# Mutating a minibinder against Nocardia probable endonuclease 4

Target, probable endonuclease 4 from Nocardia: MIEGLSSPIGAHVLVGGGLIKKGLREAGEIGAEAIQFFAGNPRGWKQPSVDPHDAAAFRTACADMPVFVHAPYLLNFGSPDPAVLENSAQALTTIMRRAGLVGAAAVIVHAGSSVRQELREHALGRLPQLFAPLLDAAPPGVRLLIEPTCGGGAALASTVDSTVEYFAALDDERIGLCIDTCHLHAAGEDITTATGLHAVVSKLTDAIGPHRLDLVHANDSRDPAGSHRDRHETLGKGTLGEDVFRALFTIPQLHDIPVLVETATNGADVALLKRLRDEVRQADSPLPDDGSPGVRPAQPGARPRPVE

Starting minibinder: DDKKDAKEFYKFIEKYEDDDKKLRKEMSKFLKKFFGVDGSLYSDDQVTNMAYKVRGILDKGGFDVDDLLN

Co-folded model of the target and the binder:
């Protein structure tokens, strides 16, 4: 018997002009239950400091709302260029520290690319040495999540199979997974049916562990399956369609896992996801119940409940 | 002005959204200007998809550099 779904629904928000003044205002306007934002430096690799008073105020304001930080797309831990690798490591170390200061549950980084396909296996072999020192230095309570990308020959992780290979090569249980529905579709996975989505999630969690898939990016796509294109669309209006987003809430492995949109229409899409979540809950348990009336944990990237 | 540059880039990606080669060329200029980064150090797919991601932020009215790829 599956307990009720309680996945927080949220979005990537704009924070130019202030985390509270702009970011939390947008969150309130769209009815977000969780947020994501960039916390990098707009001018190059150097990461700015965070004002401790602003961070503390933000942490207090978000005590009951999960917060996520997306690393800049410039970071590439698959790069054959030593300067890109060093800059990526330094940037991610600083971003993880900033995430800790603002109370984020996790930092998301794209899986990266070897740039040339023949270098892919070498790039996979370097992952443990690149990530272990970063994680050793990471603030407590902040997880690192790898987000597989749309694919292409040099991508380190994009499909189910290449993502499993990536995590086997990485070989570090401290690192979790973020999946993106647009990326999986673009990589050629068939997730347009509930059965297909269940199979993808089950294969990933069977291979890497049941508590390591910590975040879902729910994005529709403007492009057909296998396109390798990362063009988001309003949920239900793209090539994935609405049914995949309903199916997210039927998957036991995603119980309590936050779901974020990264779409330009994020208010409408947050509202849609909340409706779909509620419809699934009504179908499974017509009387709203049970158990736990409690306040949700501030850091849902970890399991909400202790290990049992 | 970083906002002016972001608005100029937005007009370009609207015009050439289905021409990946032109889009990558313009995105490489944007990467250099905003991040001091040589786009040739990334795969063609990475550069093209960075442009799509930037487009998504600009569609929301996010012309502040704090919201662009950082």
């Amino acid at each position: 018997m599956i307990e009720g779904l309680s996945s927080p629904i949220g979005a990537h928000v704009l924070v130019g002009g202030g985390l509270i003044k702009k970011g939390l205002r947008e969150a309130g306007e769209i009815g977000a239950e969780a947020i994501q934002f960039f916390a990098g430096n707009p001018r190059g690799w150097k990461q700015p400091s965070v004002d401790p008073h602003d961070a503390a105020a933000f942490r207090t304001a978000c005590a009951d709302m999960p917060v996520f930080v997306h690393a800049p797309y410039l970071l590439n831990f698959g790069s054959p260029d030593p300067a890109v690798l060093e800059n990526s490591a330094q940037a991610l170390t600083t971003i993880m520290r900033r995430a800790g200061l603002v109370g984020a549950a996790a930092v998301i980084v794209h899986a990266g690319s070897s740039v040339r396909q023949e270098l892919r296996e070498h790039a996979l072999g370097r992952l443990p040495q690149l990530f272990a020192p970063l994680l050793d230095a990471a603030p407590p309570g902040v997880r690192l999540l790898i987000e597989p990308t749309c694919g292409g020959g040099a991508a380190l992780a994009s499909t189910v199979d290449s993502t499993v290979e990536y995590f086997a090569a990485l070989d570090d249980e401290r690192i979790g997974l973020c999946i993106d529905t647009c990326h999986l579709h673009a990589a050629g996975e068939d997730i347009t049916t509930a059965t297909g989505l269940h199979a993808v999630v089950s294969k990933l969690t069977d291979a890497i562990g049941p508590h390591r898939l910590d975040l879902v990016h729910a994005n529709d796509s403007r492009d057909p399956a296998g396109s390798h294109r990362d063009r988001h669309e309003t949920l239900g209006k793209g090539t994935l369609g609405e049914d995949v987003f309903r199916a997210l809430f039927t998957i036991p492995q995603l119980h309590d896992i936050p779901v974020l949109v990264e779409t330009a229409t994020n208010g409408a899409d947050v509202a849609l996801l909340k409706r779909l979540r509620d419809e699934v809950r009504q179908a499974d348990s017509p009387l709203p119940d049970d158990g736990s009336p409690g306040v949700r944990p501030a850091q849902p990237g970890a399991r909400p409940r202790p290990v049992e | 002005d970083d906002k002016k540059d972001a608005k100029e880039f937005y007009k370009f990606i609207e015009k050439y959204e289905d021409d990946d080669k032109k889009l990558r060329k313009e995105m490489s200029k944007f990467l250099k200007k905003f991040f001091g980064v040589d786009g040739s150090l990334y795969s063609d797919d990475q550069v093209t998809n960075m442009a799509y991601k930037v487009r998504g932020i600009l569609d929301k009215g996010g012309f502040d550099v704090d919201d662009l790829l950082n």

The structures and binding changes reported here are predicted, not measured.

## 1. D67E

Does D67E disrupt the binder's association with the target?

Yes, predicted association suffers, so the starting design remains the baseline, the best design so far. In this binder loop, either acid touches target L14 and hydrogen-bonds to the backbone of V15 and G16. However, binder K53 loses its hydrogen bond to target H183 and its packing against D230, suggesting that the longer side chain shifts the fit elsewhere.

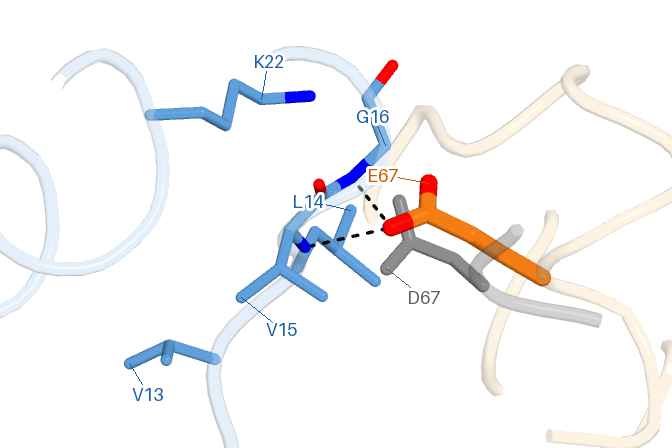
D67E, with the old side chain gray, the new one orange, and target V13, L14, V15, G16 and K22 blue. Here and below, any dashes link polar atoms that lie close in one sampled model; the discussion ignores those that don't recur across predictions.

## 2. D20R

Would D20R likely compromise the binder's hold on the target?

Unlikely; the predicted hold stays about the same, and the baseline stands. A salt bridge from binder helix 2 to target R229 gives way to neighboring positive charges. That this is tolerated suggests the bridge contributes little.

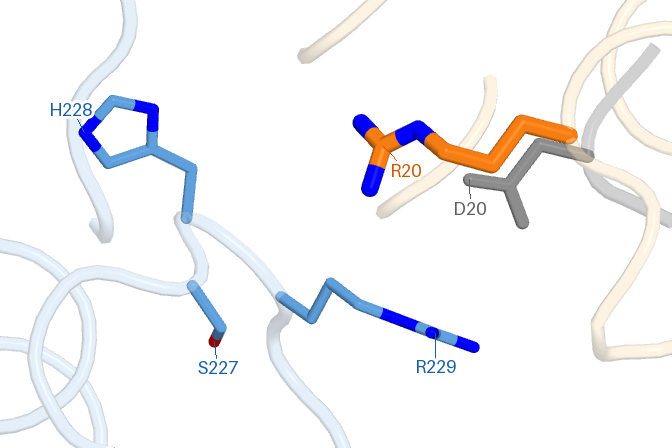
D20R beside target S227, H228 and R229.

## 3. M50I

Is M50I beneficial, detrimental or neutral?

Neutral in the prediction, so it is not kept. Methionine in binder helix 3 lies against target Y73 and L74, while the shorter, branched isoleucine reaches only Y73. New contacts from binder L31 to target L74 and binder I57 to target F38 may compensate.

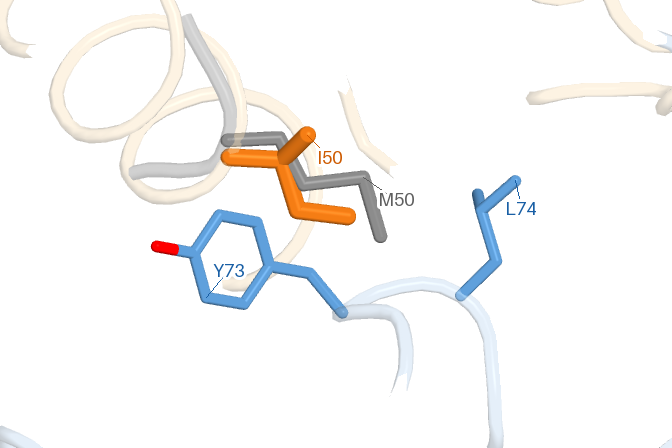
M50I with target Y73 and L74.

## 4. Y52Q

Is the Y52Q variant a stronger binder than the baseline?

No, it is predicted to be about equivalent and is set aside. The helix 3 tyrosine rests along target R229, D230 and R231, whereas glutamine meets only R231. The ring's broader coverage appears dispensable.

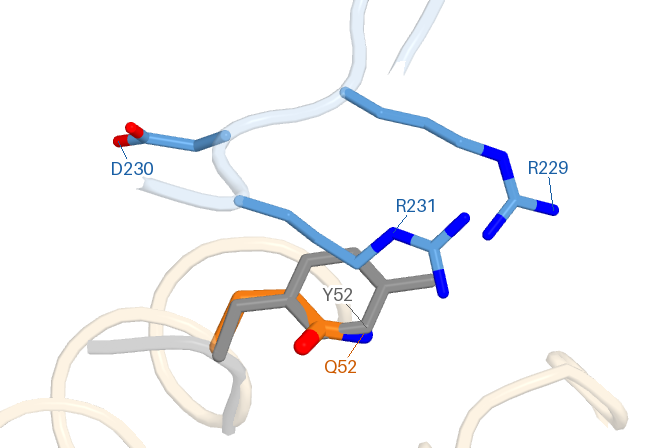
Y52Q alongside target R229, D230 and R231.

## 5. L31E

Does L31E weaken or strengthen association with the target?

It greatly weakens predicted association and is dropped. Leucine in binder helix 2 only grazes target L74, and the variant cannot be placed reliably on the target. Possibly a charge here upsets the binder's own hydrophobic packing.

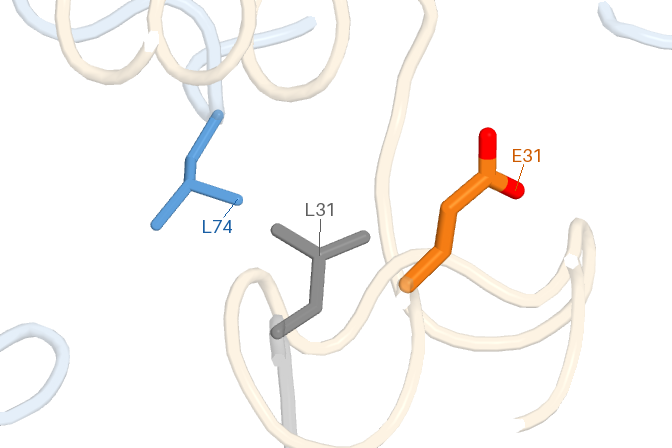
L31E near target L74, with the variant laid onto the baseline's pose.

## 6. Y42L/S43W/D67I

Does Y42L/S43W/D67I disrupt association?

Yes, modelled association is severely disrupted, and the baseline stays. Beforehand, these binder loop residues all engage the target: Y42 hydrogen-bonds to the L74 backbone, S43 touches V115, and D67 bonds to the V15 and G16 backbone. Leucine and isoleucine side chains cannot form such bonds, but with no trustworthy pose, no single mutation can be blamed.

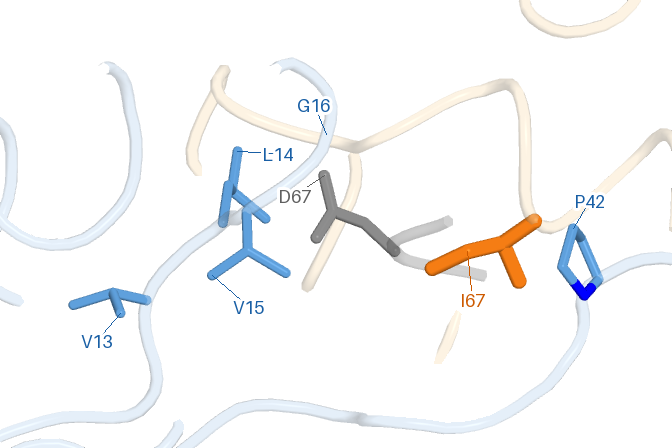
D67I near target L14, V15 and G16, with the variant laid onto the baseline's pose.

## 7. E17A/D59F/N70E

Would E17A/D59F/N70E likely compromise the hold?

Yes, the computed hold loosens, and the variant is discarded. In the binder's loops, E17A removes a salt bridge to target R222, and N70E gives up target G40, N41 and P42. In helix 3, D59 brushes target A264, while F59 finds no lasting partner. Binder K53 and K60 also lose hydrogen bonds to target H183 and H12, respectively, so the cost may be shared.

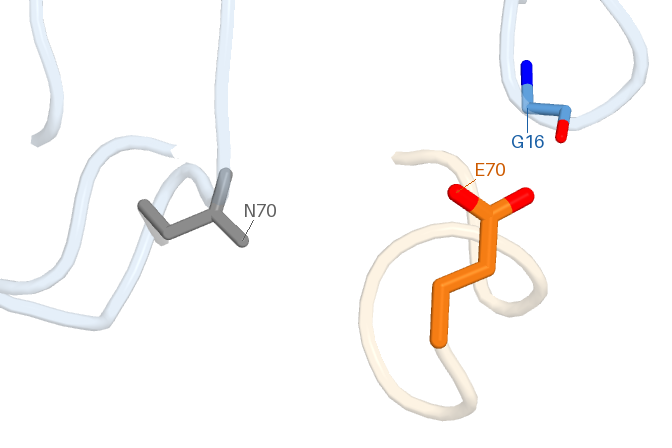
N70E and target G16, with the old binder laid onto the new pose.

## 8. Q46E/D67E/L69K

Which label fits Q46E/D67E/L69K: beneficial, detrimental or neutral?

Strongly detrimental to predicted binding, so none is kept. Binder E46, in helix 3, adds a hydrogen bond to target S113, and E67 retains the aspartate's contacts. In the binder's tail, L69K trades packing against target Y73 for glancing contact with N41 and P42. Binder D2, D64 and N70 lose contacts too. D67E alone costs less, so the other mutations probably add to the damage.

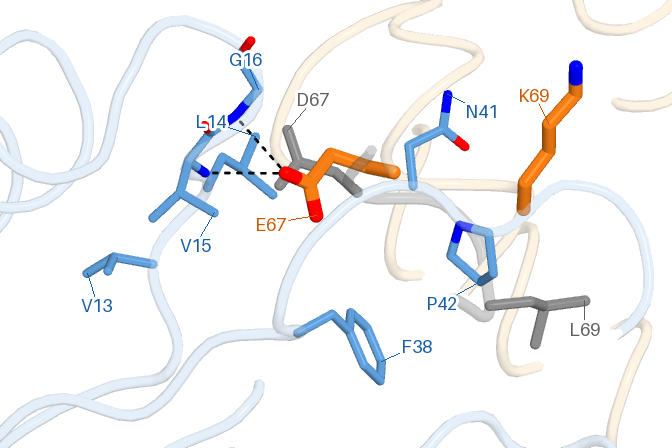
D67E and L69K among target L14, V15, G16, F38, N41 and P42.

## 9. N49Q

Does the N49Q variant bind more strongly than the baseline?

No, predicted binding is similar, and N49 stays. This helix 3 asparagine hydrogen-bonds to the backbone of target H228 and D230, whereas the longer glutamine merely skims T149, C150 and D230. Binder D45 may offset the loss by meeting target G152 and bonding to the G153 backbone.

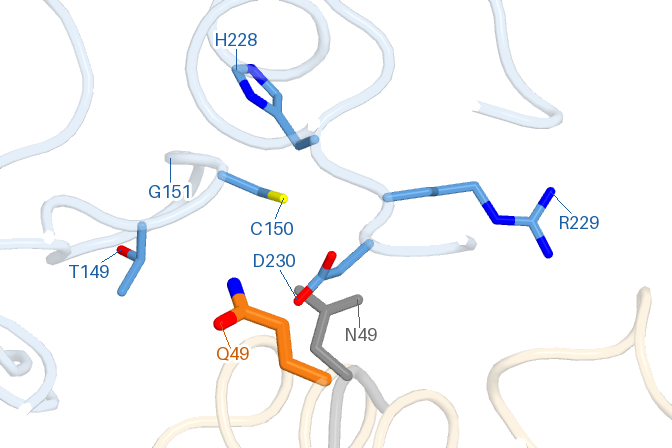
N49Q with target T149, C150, H228 and D230.

## 10. Y42M

Does Y42M weaken or strengthen the association?

It sharply weakens the modelled association and is not kept. The binder's loop tyrosine nestles against target L74 and hydrogen-bonds to its backbone, while methionine only brushes V115. This suggests that the ring, its hydroxyl or both anchor the loop.

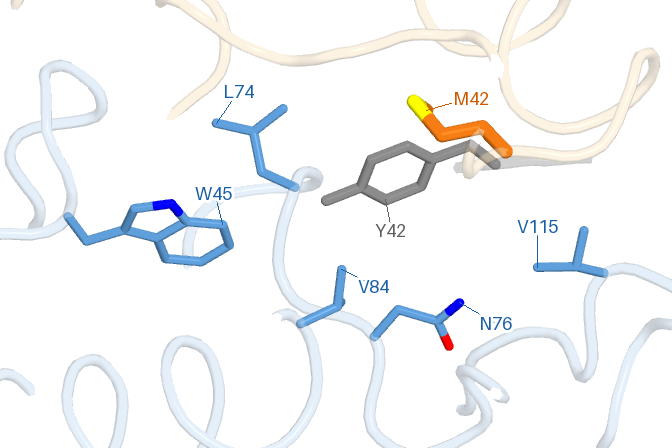
Y42M amid target W45, L74, N76, V84 and V115.

## 11. Y42F/N49R/K60Y

Does Y42F/N49R/K60Y disrupt association with the target?

Yes, severely in the prediction, so the baseline stands. No dependable pose emerges, leaving only the old contacts as clues. Y42F removes the loop hydroxyl suited to bonding with target L74. In helix 3, N49R replaces a partner of the target's H228 and D230 backbone, and K60Y removes the charge paired with target E26. Any of these could contribute.

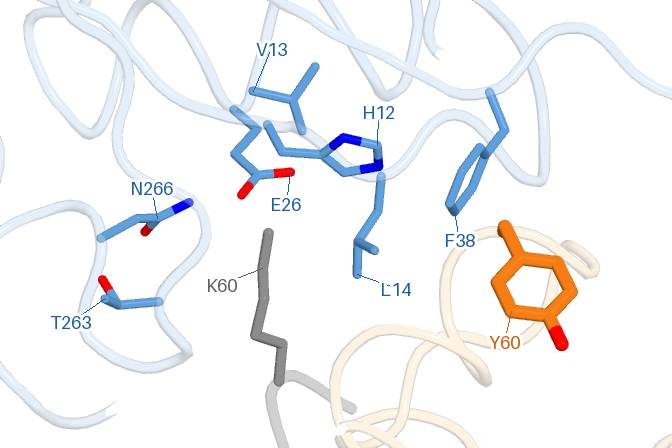
K60Y near target H12, L14 and E26, with the variant laid onto the baseline's pose.

## 12. L31G

Is L31G likely to compromise the binder's hold?

Yes, a looser hold is expected, and leucine stays. The faint contact with target L74 disappears, and binder F35 and N70 both slip off target P42. Together with L31E, this suggests that leucine supports helix 2, which flexible glycine would do poorly.

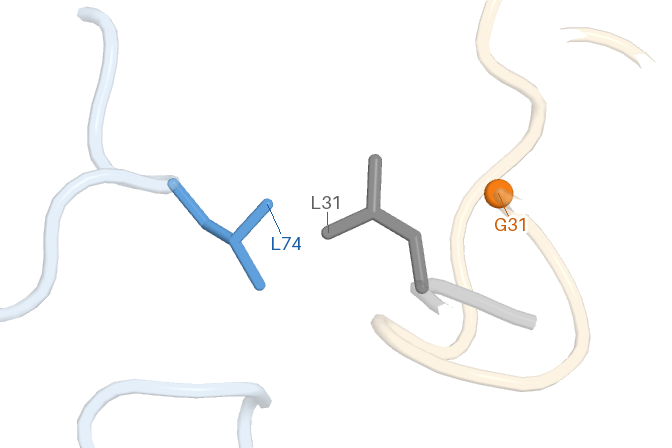
L31G near target L74.

## 13. N70V

Is N70V best called beneficial, detrimental or neutral?

Beneficial to predicted binding, and it becomes the baseline. The binder's last residue leaves target G40, N41 and P42 to settle against L74, forming backbone-to-backbone hydrogen bonds with Y73 and L74. A nonpolar side chain plausibly suits this hydrophobic patch. The backbone of binder F34 also bonds to target R43, and binder L69 reaches target F38.

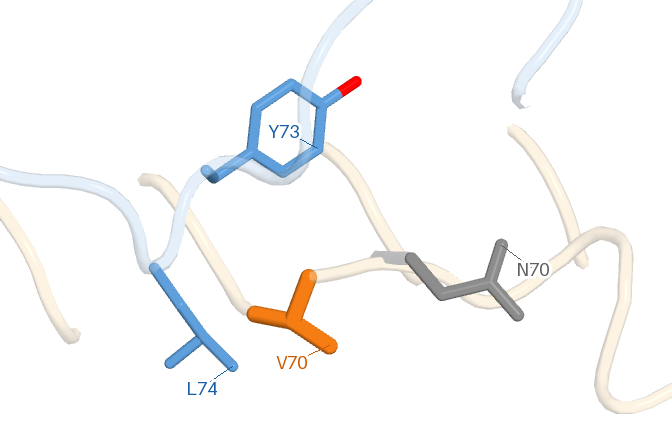
N70V with target Y73 and L74, the old binder laid onto the new pose.

## 14. S43T/N49S/K53R

Is the S43T/N49S/K53R variant a stronger binder than the new baseline?

No, it is computed to be roughly equal and is not carried forward. Binder loop residue 43 still touches target V115. In helix 3, S49 stays against target D230 but lacks asparagine's hydrogen bonds. K53R gives up salt bridges to target D230 and E262 and bonds to H183 and H232. Arginine instead bonds to target H12 and lies against F38 and Y73, perhaps an even exchange.

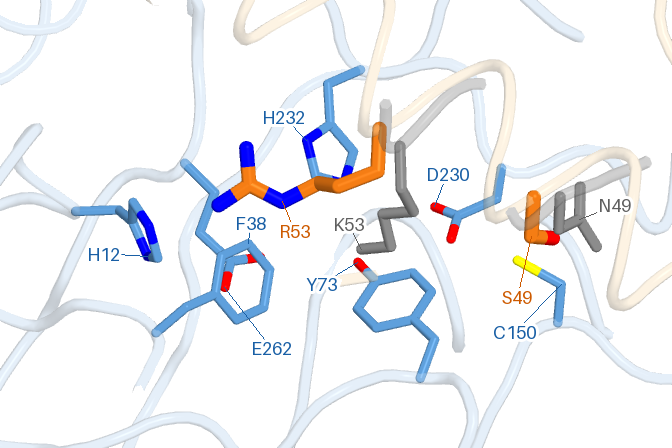
K53R and N49S among target H12, F38, Y73, D230, H232 and E262.

## 15. D2Q

Does D2Q weaken or strengthen association?

It is predicted to do neither, so D2 stays. Glutamine in binder helix 1 loses the salt bridge to target R43 but still leans on that residue, which appears to be enough.

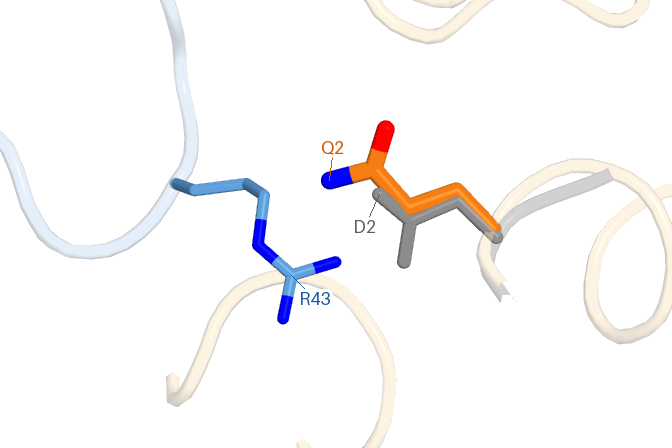
D2Q beside target R43.

## 16. F35Y/Y52F/L69G

Does F35Y/Y52F/L69G disrupt the binder's association?

No, predicted association is promoted, and all three mutations are kept. In helix 2, Y35 retains contact with target L74, adds N41 and P42, and forms a backbone-to-backbone hydrogen bond with G44. In helix 3, F52 loses a hydrogen bond to target R229 but still covers R229, D230 and R231.

In the tail, L69G exchanges contact with target F38, G40, N41 and P72 for a backbone bond to Y73, possibly helped by glycine's flexibility. Binder N49, I57 and V65 also gain contact with target R229, L14 and P42, respectively. No variant isolates these mutations, so the credit belongs to the set.

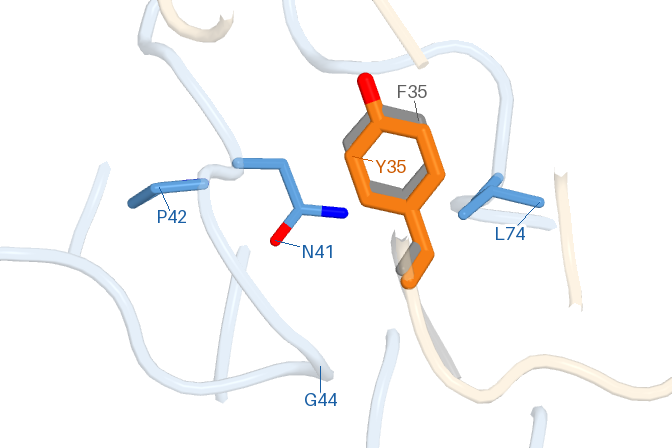
F35Y with target N41, P42, G44 and L74.

## The final design

The best design overall carries F35Y/Y52F/L69G/N70V and is predicted to bind better than the start: DDKKDAKEFYKFIEKYEDDDKKLRKEMSKFLKKFYGVDGSLYSDDQVTNMAFKVRGILDKGGFDVDDLGV

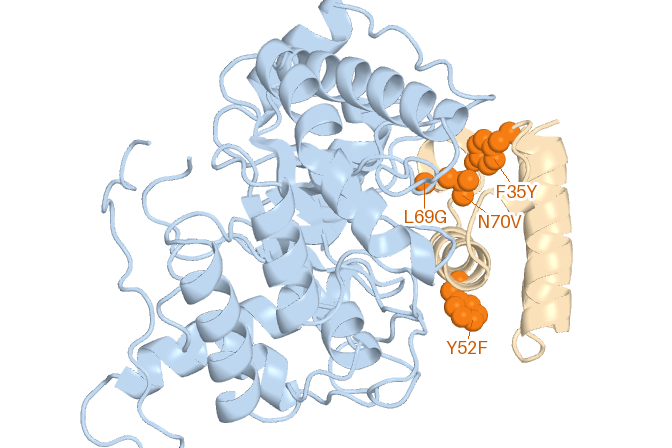
The final complex, with the target pale blue, the binder pale orange and the side chains changed from the start as orange spheres.

## What does this target want from a binder?

The predictions favor nonpolar contact around target Y73 and L74, combined with hydrogen bonds to their backbone. Binder Y42 looks central, since every variant replacing it fares far worse. Position 50 accepts methionine or isoleucine, and valine is favored at 70. Y35, F52 and G69 are favored as a group.

Along target H12 to G16, the models prefer aspartate to glutamate at binder position 67. Binder K60 pairs with target E26, though it is never tested alone. Binder N49 and K53 supply polar contacts around target D230, but tolerate certain similar residues as contacts rearrange. The salt bridges from binder positions 2 and 20 appear optional.

The predictions argue against replacing binder Y42, lengthening D67, or swapping L31 for glutamate or glycine, however little that leucine touches the target. Charges at binder positions 69 and 70 also look unfavorable, although that evidence comes only from combined mutations.